# Interface mutations in a minibinder against a Rhodococcus (2Fe-2S)-binding protein

The starting design was a 68-residue minibinder that laid two helices against a (2Fe-2S)-binding protein from Rhodococcus. All structures and outcomes described here were computed, and none was measured in an experiment.

Target sequence: MTKVTYHLPDGTSARIDVEPGETLMNAALRNNLPGIVAECGGSCACATCHVHLPKKYSYCFTPPTDEETDLIAYLDAADDESRLSCQLVVDDSDNEIHIRVADSR

Starting binder: NNLEKYFKLMRFYRKIFKKQIKAVRIYGKKNGQSPETVKKQIKRIRRQMRKIMRKIKEKMKKEMRKLL

Co-folded model of the target and the binder:
Amino acid sequence: MTKVTYHLPDGTSARIDVEPGETLMNAALRNNLPGIVAECGGSCACATCHVHLPKKYSYCFTPPTDEETDLIAYLDAADDESRLSCQLVVDDSDNEIHIRVADSR
Amino acid sequence: NNLEKYFKLMRFYRKIFKKQIKAVRIYGKKNGQSPETVKKQIKRIRRQMRKIMRKIKEKMKKEMRKLL
């Protein structure tokens, strides 16, 4: 089981235990991250599942497809660490990962 | 064709936004959130959806002008 800390644009964080085979978006949805992020003053990005994955954790996941790269191009806060959390599938290892939820005000 | 790429991207984002809106409604009902709180959360999610759809449409229009 992987523990994932979602760092929110307002500086708070949510730690979620993510089951093997689960996407980071689904884990966030079942823990109401979209609602929490929507309430943080309009700085919230979760509607598009846009996150920043630090490069040191990139080995935990499959690289982005061309389709994911195309989707990311339309996001305001995109950078070279940008991923879609619906594409980030956790394996059965006991990892601890930190990601930042993008600010798509 | 090239224009189908843009419709595909828009369909993908609509699917994601739909999932997020559904999740907000389910959570709000289960946890006794007020209808006003849930509506406010959904309104902000829809605003982000409109913003991304607008960007994709603008790029599609730009590509259509090149074909004319």
């Amino acid at each position: 089981m992987t523990k994932v800390t979602y760092h929110l644009p307002d500086g708070t964080s949510a730690r979620i235990d993510v089951e093997p085979g689960e996407t980071l978006m689904n884990a966030a949805l079942r823990n109401n991250l979209p609602g929490i992020v929507a309430e943080c003053g309009g700085s919230c990005a979760c509607a598009t599942c846009h996150v920043h994955l630090p490069k040191k954790y990139s080995y935990c996941f499959t690289p982005p497809t061309d389709e994911e790269t195309d989707l990311i191009a339309y996001l305001d806060a995109a950078d070279d660490e940008s991923r879609l959390s619906c594409q980030l599938v956790v394996d059965d290892s006991d990892n601890e990962i930190h990601i930042r939820v993008a600010d798509s005000r | 064709n090239n224009l189908e790429k843009y419709f595909k991207l828009m369909r993908f984002y609509r699917k994601i936004f739909k999932k997020q809106i559904k999740a907000v409604r389910i959570y709000g009902k289960k946890n006794g959130q007020s209808p006003e709180t849930v509506k406010k959360q959904i309104k902000r999610i829809r605003r982000q959806m409109r913003k991304i759809m607008r960007k994709i449409k603008e790029k599609m229009k730009k590509e259509m002008r090149k074909l004319l």

Along binder helix 1, Y6, L9, F12 and Y13 covered a largely nonpolar target patch that included L71, Y74 and L84. Further on, binder F17 and Q20 met target A47, and A23 met target L29. Helix 2 ran from target A38 to Y74 and made polar contacts with target E39, S104 and D76. Each round mutated the binder and compared the variant with the reference, the best design up to that point.

## The helices near target Y74 and A47

Round 1 introduced K59R in helix 2, where the lysine lay against target Y74. In this binder, the mutation was predicted to leave binding about the same, and it was not retained. Arginine kept the contact, and binder L9 picked up target D70. Either long, cationic side chain can probably rest on the aromatic ring.

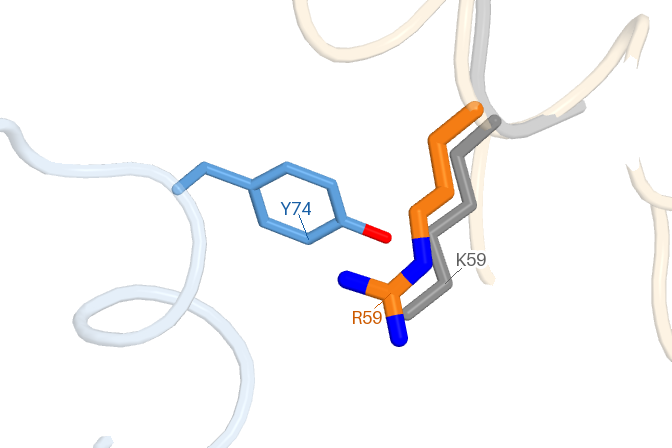
K59R beside target Y74, with the old side chain in gray, the new one in orange and target residues in blue. These views use one predicted model apiece and draw its polar contacts as dashes; the description keeps to bonds found in a majority of the models.

Round 2 combined F17H and I45K. F17 had packed against target A47, while I45 only grazed target P34. Once both were in the sequence, predicted affinity was far lower. The variant could not be placed reliably on the target. Both mutations made a hydrophobic position polar, which may have disturbed packing at the interface or between the helices.

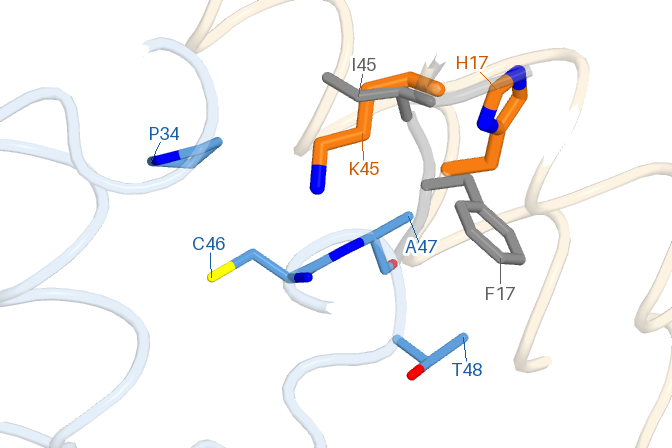
F17H and I45K, laid onto the earlier pose, near target P34, C46, A47 and T48.

## The middle of helix 1

Round 3 paired Q20N with A23R. Both original residues touched target L29, and Q20 also packed on target A47 and hydrogen-bonded to its backbone. For the binder in complex with the target, the pair was predicted to enhance affinity, and it became the reference. The pose shifted, bringing N20 against target M25 and R23 loosely alongside target N26 and L29. Binder F12 traded target L84 for E67 and E68, while binder Y13 lost target L75 and its hydrogen bond to the L71 backbone. The benefit may have come from this reseating, and neither mutation could be credited alone.

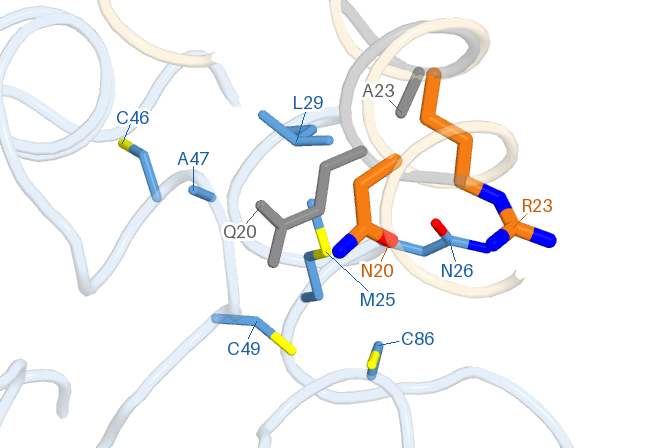
Q20N and A23R, with the old binder laid onto the new pose, near target M25, N26, L29 and A47.

Round 4 made V24I, at a valine that now rested on target L29. The variant showed improved predicted binding and was carried forward. Isoleucine reached target M25 as well as L29. Binder F17 and N20 gained packing on target A47, and N20 on C86, although binder K51 lost a salt bridge to target D76. The extra carbon probably filled nonpolar space and settled the helix.

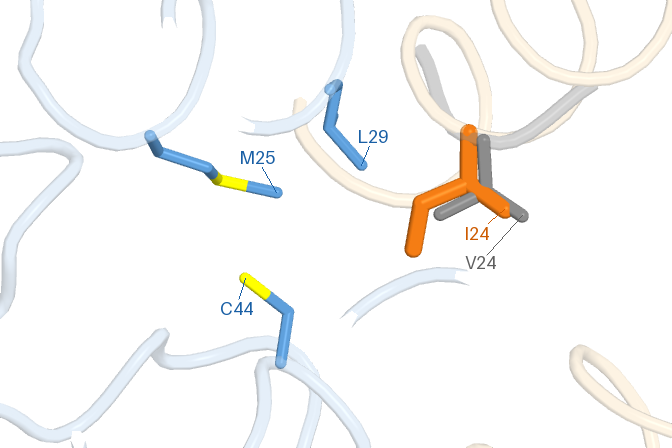
V24I with target M25, L29 and C44.

Round 5 combined Y13A and I16E. Y13 had hydrogen-bonded to the target C46 backbone and packed on T48 and L71; I16 lightly touched target residues including L71, L84 and Q87. The variant was dropped, as it was predicted to bind worse. A13 kept only L71, and E16 formed a hydrogen bond to Q87. New polar contacts appeared elsewhere, but binder N20 and I24 lost some packing. Removing the ring and putting a charge near leucines plausibly cost more than those contacts returned.

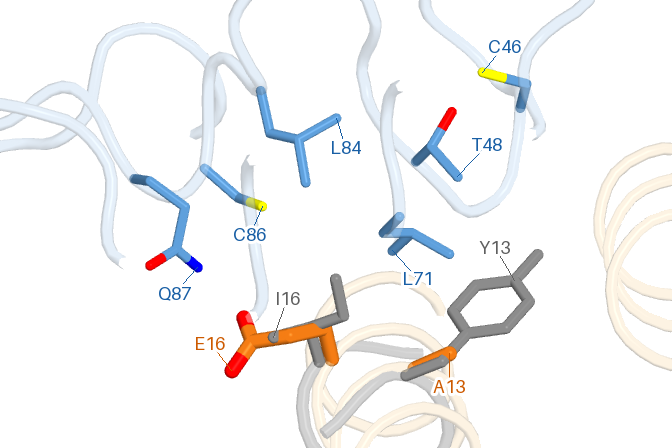
Y13A and I16E near target C46, T48, L71, L84 and Q87.

## Helix 2 and the edges of the site

Round 6 joined I52L to K59R. I52 had loosely bordered target C46, L71, Y74 and L75, and K59 lay on Y74. In this binder, the pair had little effect on computed binding and was not adopted. L52 packed on L71 and Y74, R59 stayed on Y74, and binder R44 gained a salt bridge to target E39. These conservative exchanges apparently gave an equivalent fit despite the added contacts.

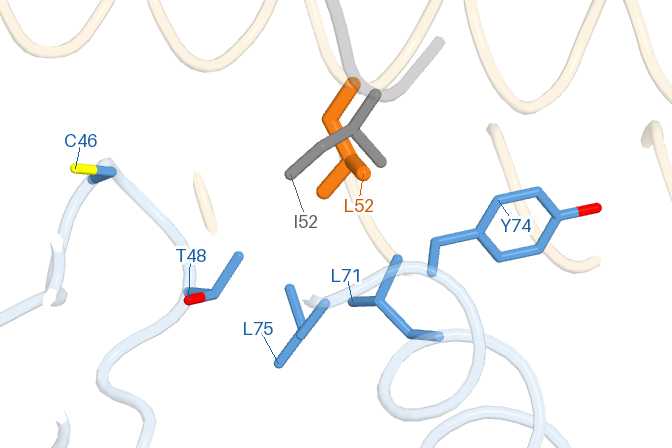
I52L among target C46, T48, L71, Y74 and L75.

Round 7 tested Y27N with Q41I. Y27 had packed against target L29 and R30, and Q41 against target V37. With both in place, affinity was expected to be much lower. N27 kept its neighbors and added a hydrogen bond to target N26, while I41 moved to target G41. Binder F17 and N20, however, lost their hold on target A47. A small amide may have been a poor substitute for a broad ring, though the two mutations were not separated.

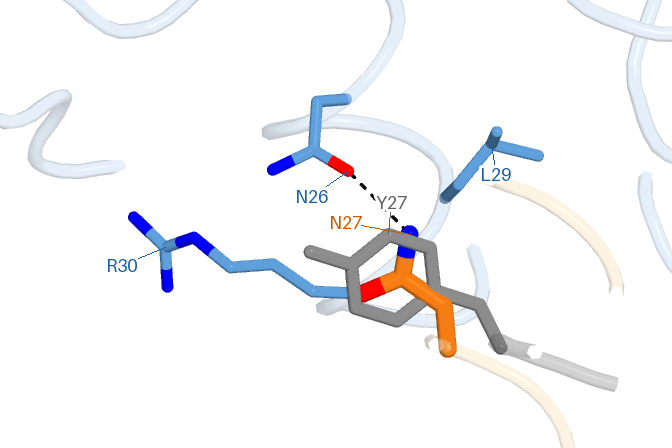
Y27N beside target N26, L29 and R30.

Round 8 combined R44M and Q48R. R44 had skimmed target G41 and A45, and Q48 packed on target A45 and C46. In the modelled complex, the change sharply reduced affinity. M44 made no stable contact, while R48 packed on target C46 and T48 and hydrogen-bonded to S104. Binder N20 and I24 again lost packing, suggesting that the longer arginine may have pushed the binder out of position.

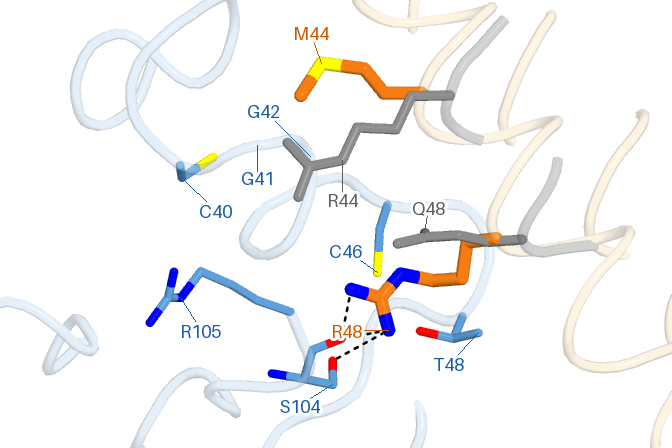
R44M and Q48R near target G41, C46, T48 and S104.

Round 9 introduced K5R in helix 1 and Q33K in the connecting loop. K5 had no persistent target contact, and Q33 brushed target N32 and V37. The variant showed stronger predicted binding and became the reference. R5 formed a salt bridge with target D70, whereas K33 remained as loosely engaged as the glutamine. Arginine's reach and broad charged head offer a plausible explanation, but K5R was not tested alone.

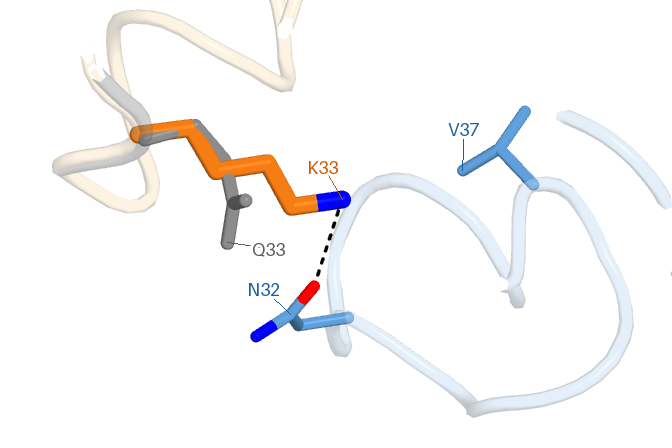
Q33K near target N32 and V37.

## Around target L71 and Y74

Round 10 paired K55M with I56Y, at positions that both packed on target Y74. The variant was discarded, with far worse binding predicted. No dependable pose emerged. A tyrosine may have crowded Y74, or the loss of lysine's charge near target D70 and D76 may have mattered.

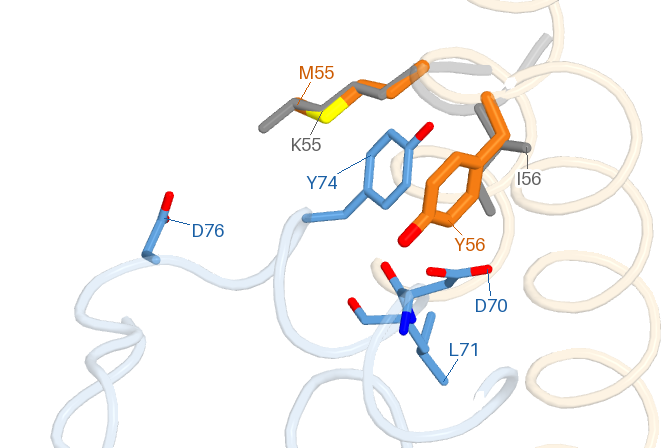
K55M and I56Y, laid onto the earlier pose, near target D70, L71, Y74 and D76.

Round 11 combined I16R and R44Q. Both original contacts were light, I16 with target L71, L84 and Q87, and R44 with target A38, G42 and A45. In this binder, the pair was predicted to weaken binding greatly. The complex had no well-defined arrangement. Together with round 5, this suggested that the leucine-lined space at position 16 disfavors either charge, although R44 had also been replaced in an earlier unfavorable pair.

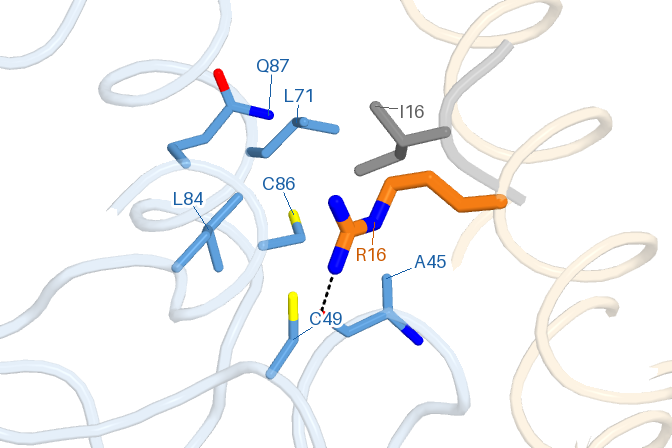
I16R near target L71, L84, C86 and Q87.

Round 12 made F12I and M49V. F12 sat among target E67, E68, L71, L84 and Q87, while M49 just reached target C46. Once these were introduced, computed affinity fell steeply. The binder's placement became uncertain. Isoleucine probably could not cover the surface spanned by the ring, and two new β-branched residues may also have weakened the helices.

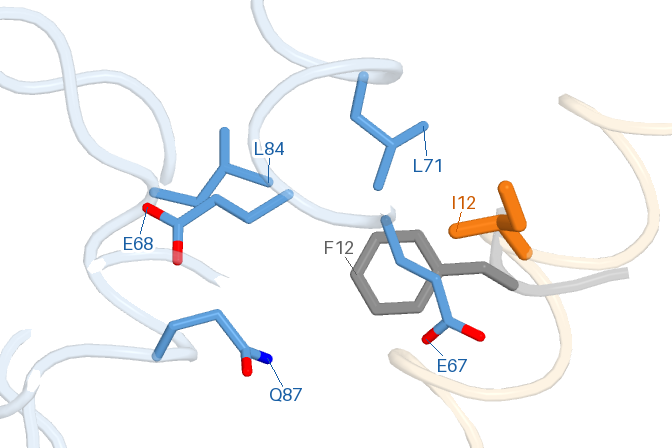
F12I among target E67, E68, L71, L84 and Q87.

Round 13 tested K57L alone, at a helix 2 position with no lasting target contact. For the complex, this was predicted to be an affinity-reducing change, and it was not kept. Leucine did not engage the target either, and binder I45 lost its packing on target C44. The contacts at position 57 did not explain the result.

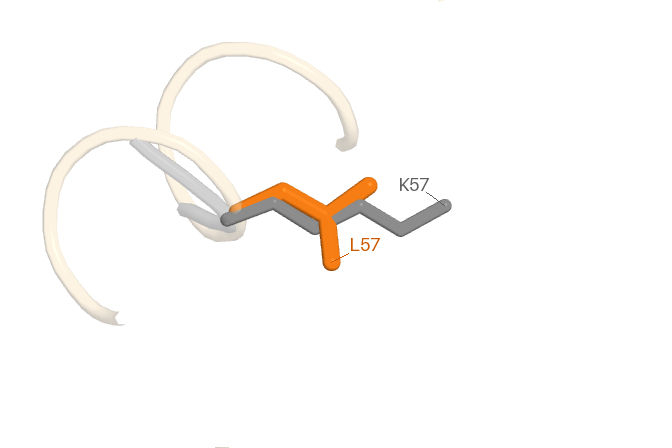
K57L, with no target residue close enough to be drawn.

Round 14 combined F12L and Y13E. F12 occupied the site between target E67, L71 and L84, and Y13 packed on L71 while hydrogen-bonding to the target C46 backbone. The variant showed greatly reduced binding in the prediction. It had no convincing pose. Losing both rings likely stripped cover from L71, and glutamate added negative charge near an acidic target helix.

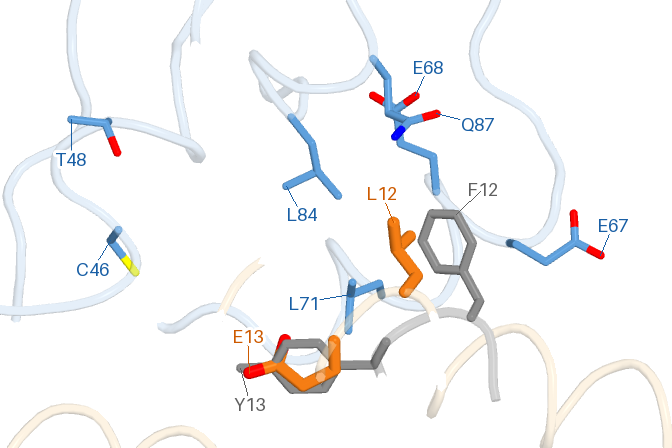
F12L and Y13E near target C46, E67, E68, L71 and L84.

## The rim and the target loop at A45 and C46

Round 15 paired K8R with Q41I. K8 had only slight contact with target E67, as did Q41 with target V37. The predicted result was essentially no gain and no loss, so the reference stayed. R8 formed a salt bridge to E67, I41 packed on V37, and binder Y27 gained a hydrogen bond to target N26. Such peripheral contacts seemingly added little. Tolerance of Q41I here pointed toward Y27N as the problem in round 7, though the backgrounds differed.

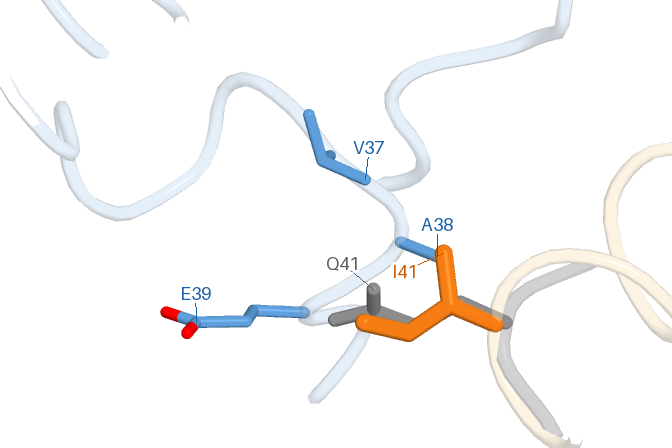
Q41I beside target V37, A38 and E39.

Round 16 combined R23Y and Q48W. R23 now hydrogen-bonded to target N26, and Q48 lay against target A45 and C46. In this binder, the pair lowered predicted binding severely. No trustworthy complex was obtained. Tryptophan may have been too bulky for the loop, and tyrosine may not have reproduced arginine's bond.

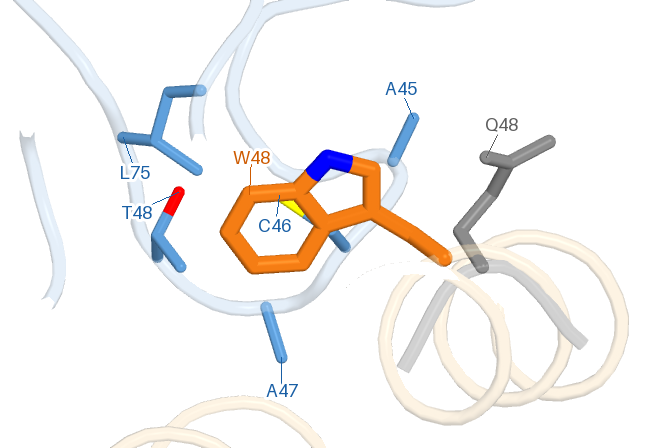
Q48W, laid onto the earlier pose, near target A45, C46, A47 and T48.

Round 17 tested F12Y with N31H. F12 packed on target L71, L84 and their polar neighbors; N31 hydrogen-bonded to the target L29 backbone and touched N32. With both mutations present, expected affinity was far lower. The binding orientation was unresolved. The F12 site may lack room even for a hydroxyl, or histidine may have disrupted the backbone bond.

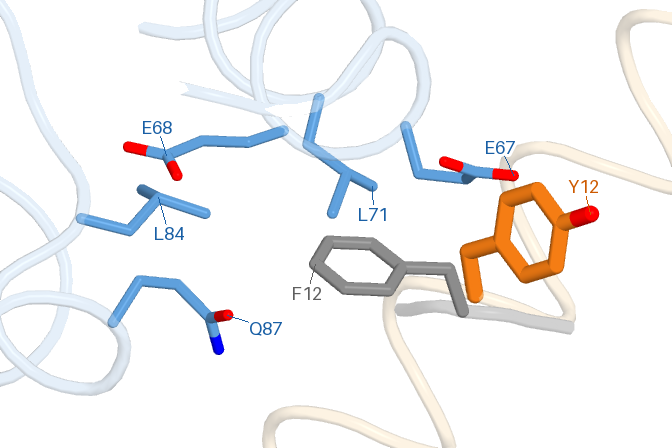
F12Y among target E67, E68, L71, L84 and Q87.

Round 18 joined R23V to K59I. R23 supplied the hydrogen bond to target N26, and K59 rested on target Y74. For the modelled complex, the change was strongly affinity-reducing. The variant found no reliable seat. Valine cannot make that side-chain bond, and isoleucine lacks the length and charge shared by lysine and arginine, so either could have contributed.

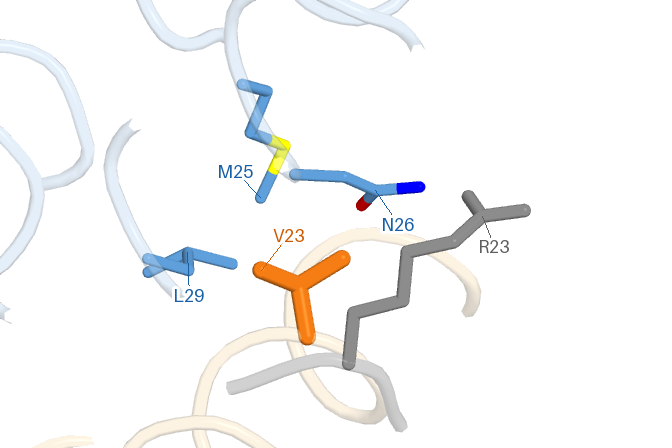
R23V, laid onto the earlier pose, near target M25, N26 and L29.

Round 19 combined Q48E and I56V. Q48 had packed on target A45 and C46, and I56 on target Y74. The variant showed much weaker predicted binding. Its position on the target could not be established. Glutamate is about the size of glutamine, so its charge against the loop was one possible cause, and valine's shorter reach toward Y74 was another.

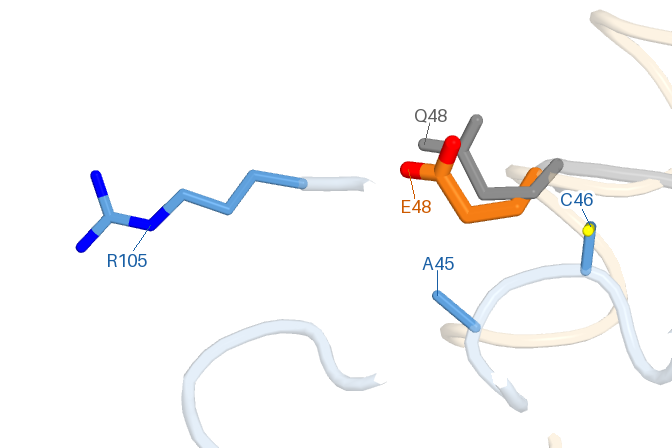
Q48E, laid onto the earlier pose, near target A45, C46 and R105.

## What the target favors

The best design was the round 9 variant, carrying K5R, Q20N, A23R, V24I and Q33K. It was predicted to bind far better than the start, with a confidently modelled interface.

Final binder: NNLERYFKLMRFYRKIFKKNIKRIRIYGKKNGKSPETVKKQIKRIRRQMRKIMRKIKEKMKKEMRKLL

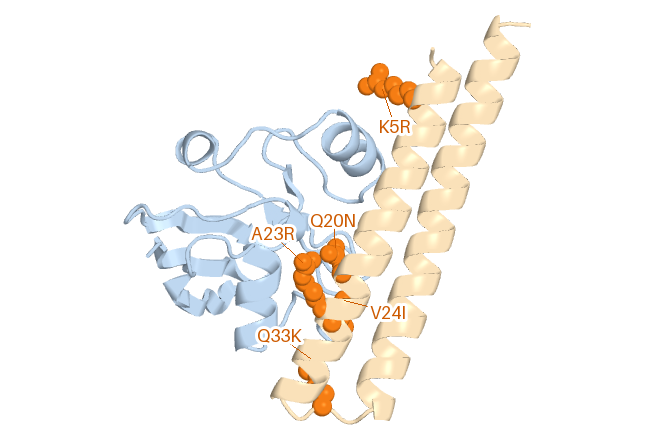
The final complex, with the target in pale blue, the binder in pale orange and side chains that differ from the start as orange spheres.

The predictions favor a hydrophobic face on helix 1, with binder L9, F12 and Y13 over target L71, F17 on target A47, and I24 and Y27 on target L29. Isoleucine at 24, which also reaches target M25, was the only improvement isolated by a single mutation. Polar groups suit positions with specific target partners: binder R5 with D70, R23 with N26, and Y13, N20 and N31 with the backbones of C46, A47 and L29, respectively.

On helix 2, the predictions favor binder I45 and a neutral, medium-sized Q48 against the target loop around C46, with isoleucine or leucine at 52. Target Y74 is best served by binder K55, I56 and either lysine or arginine at 59.

They argue against replacing the binder's interface rings, placing charge at 16, putting charge or bulk at 48, and giving up R23, R44 or I56. These cautions come from paired mutations, so individual responsibility remains uncertain, whereas K57L was unfavorable by itself. Added salt bridges or hydrogen bonds did not reliably help, particularly when packing on target M25 or A47 was lost.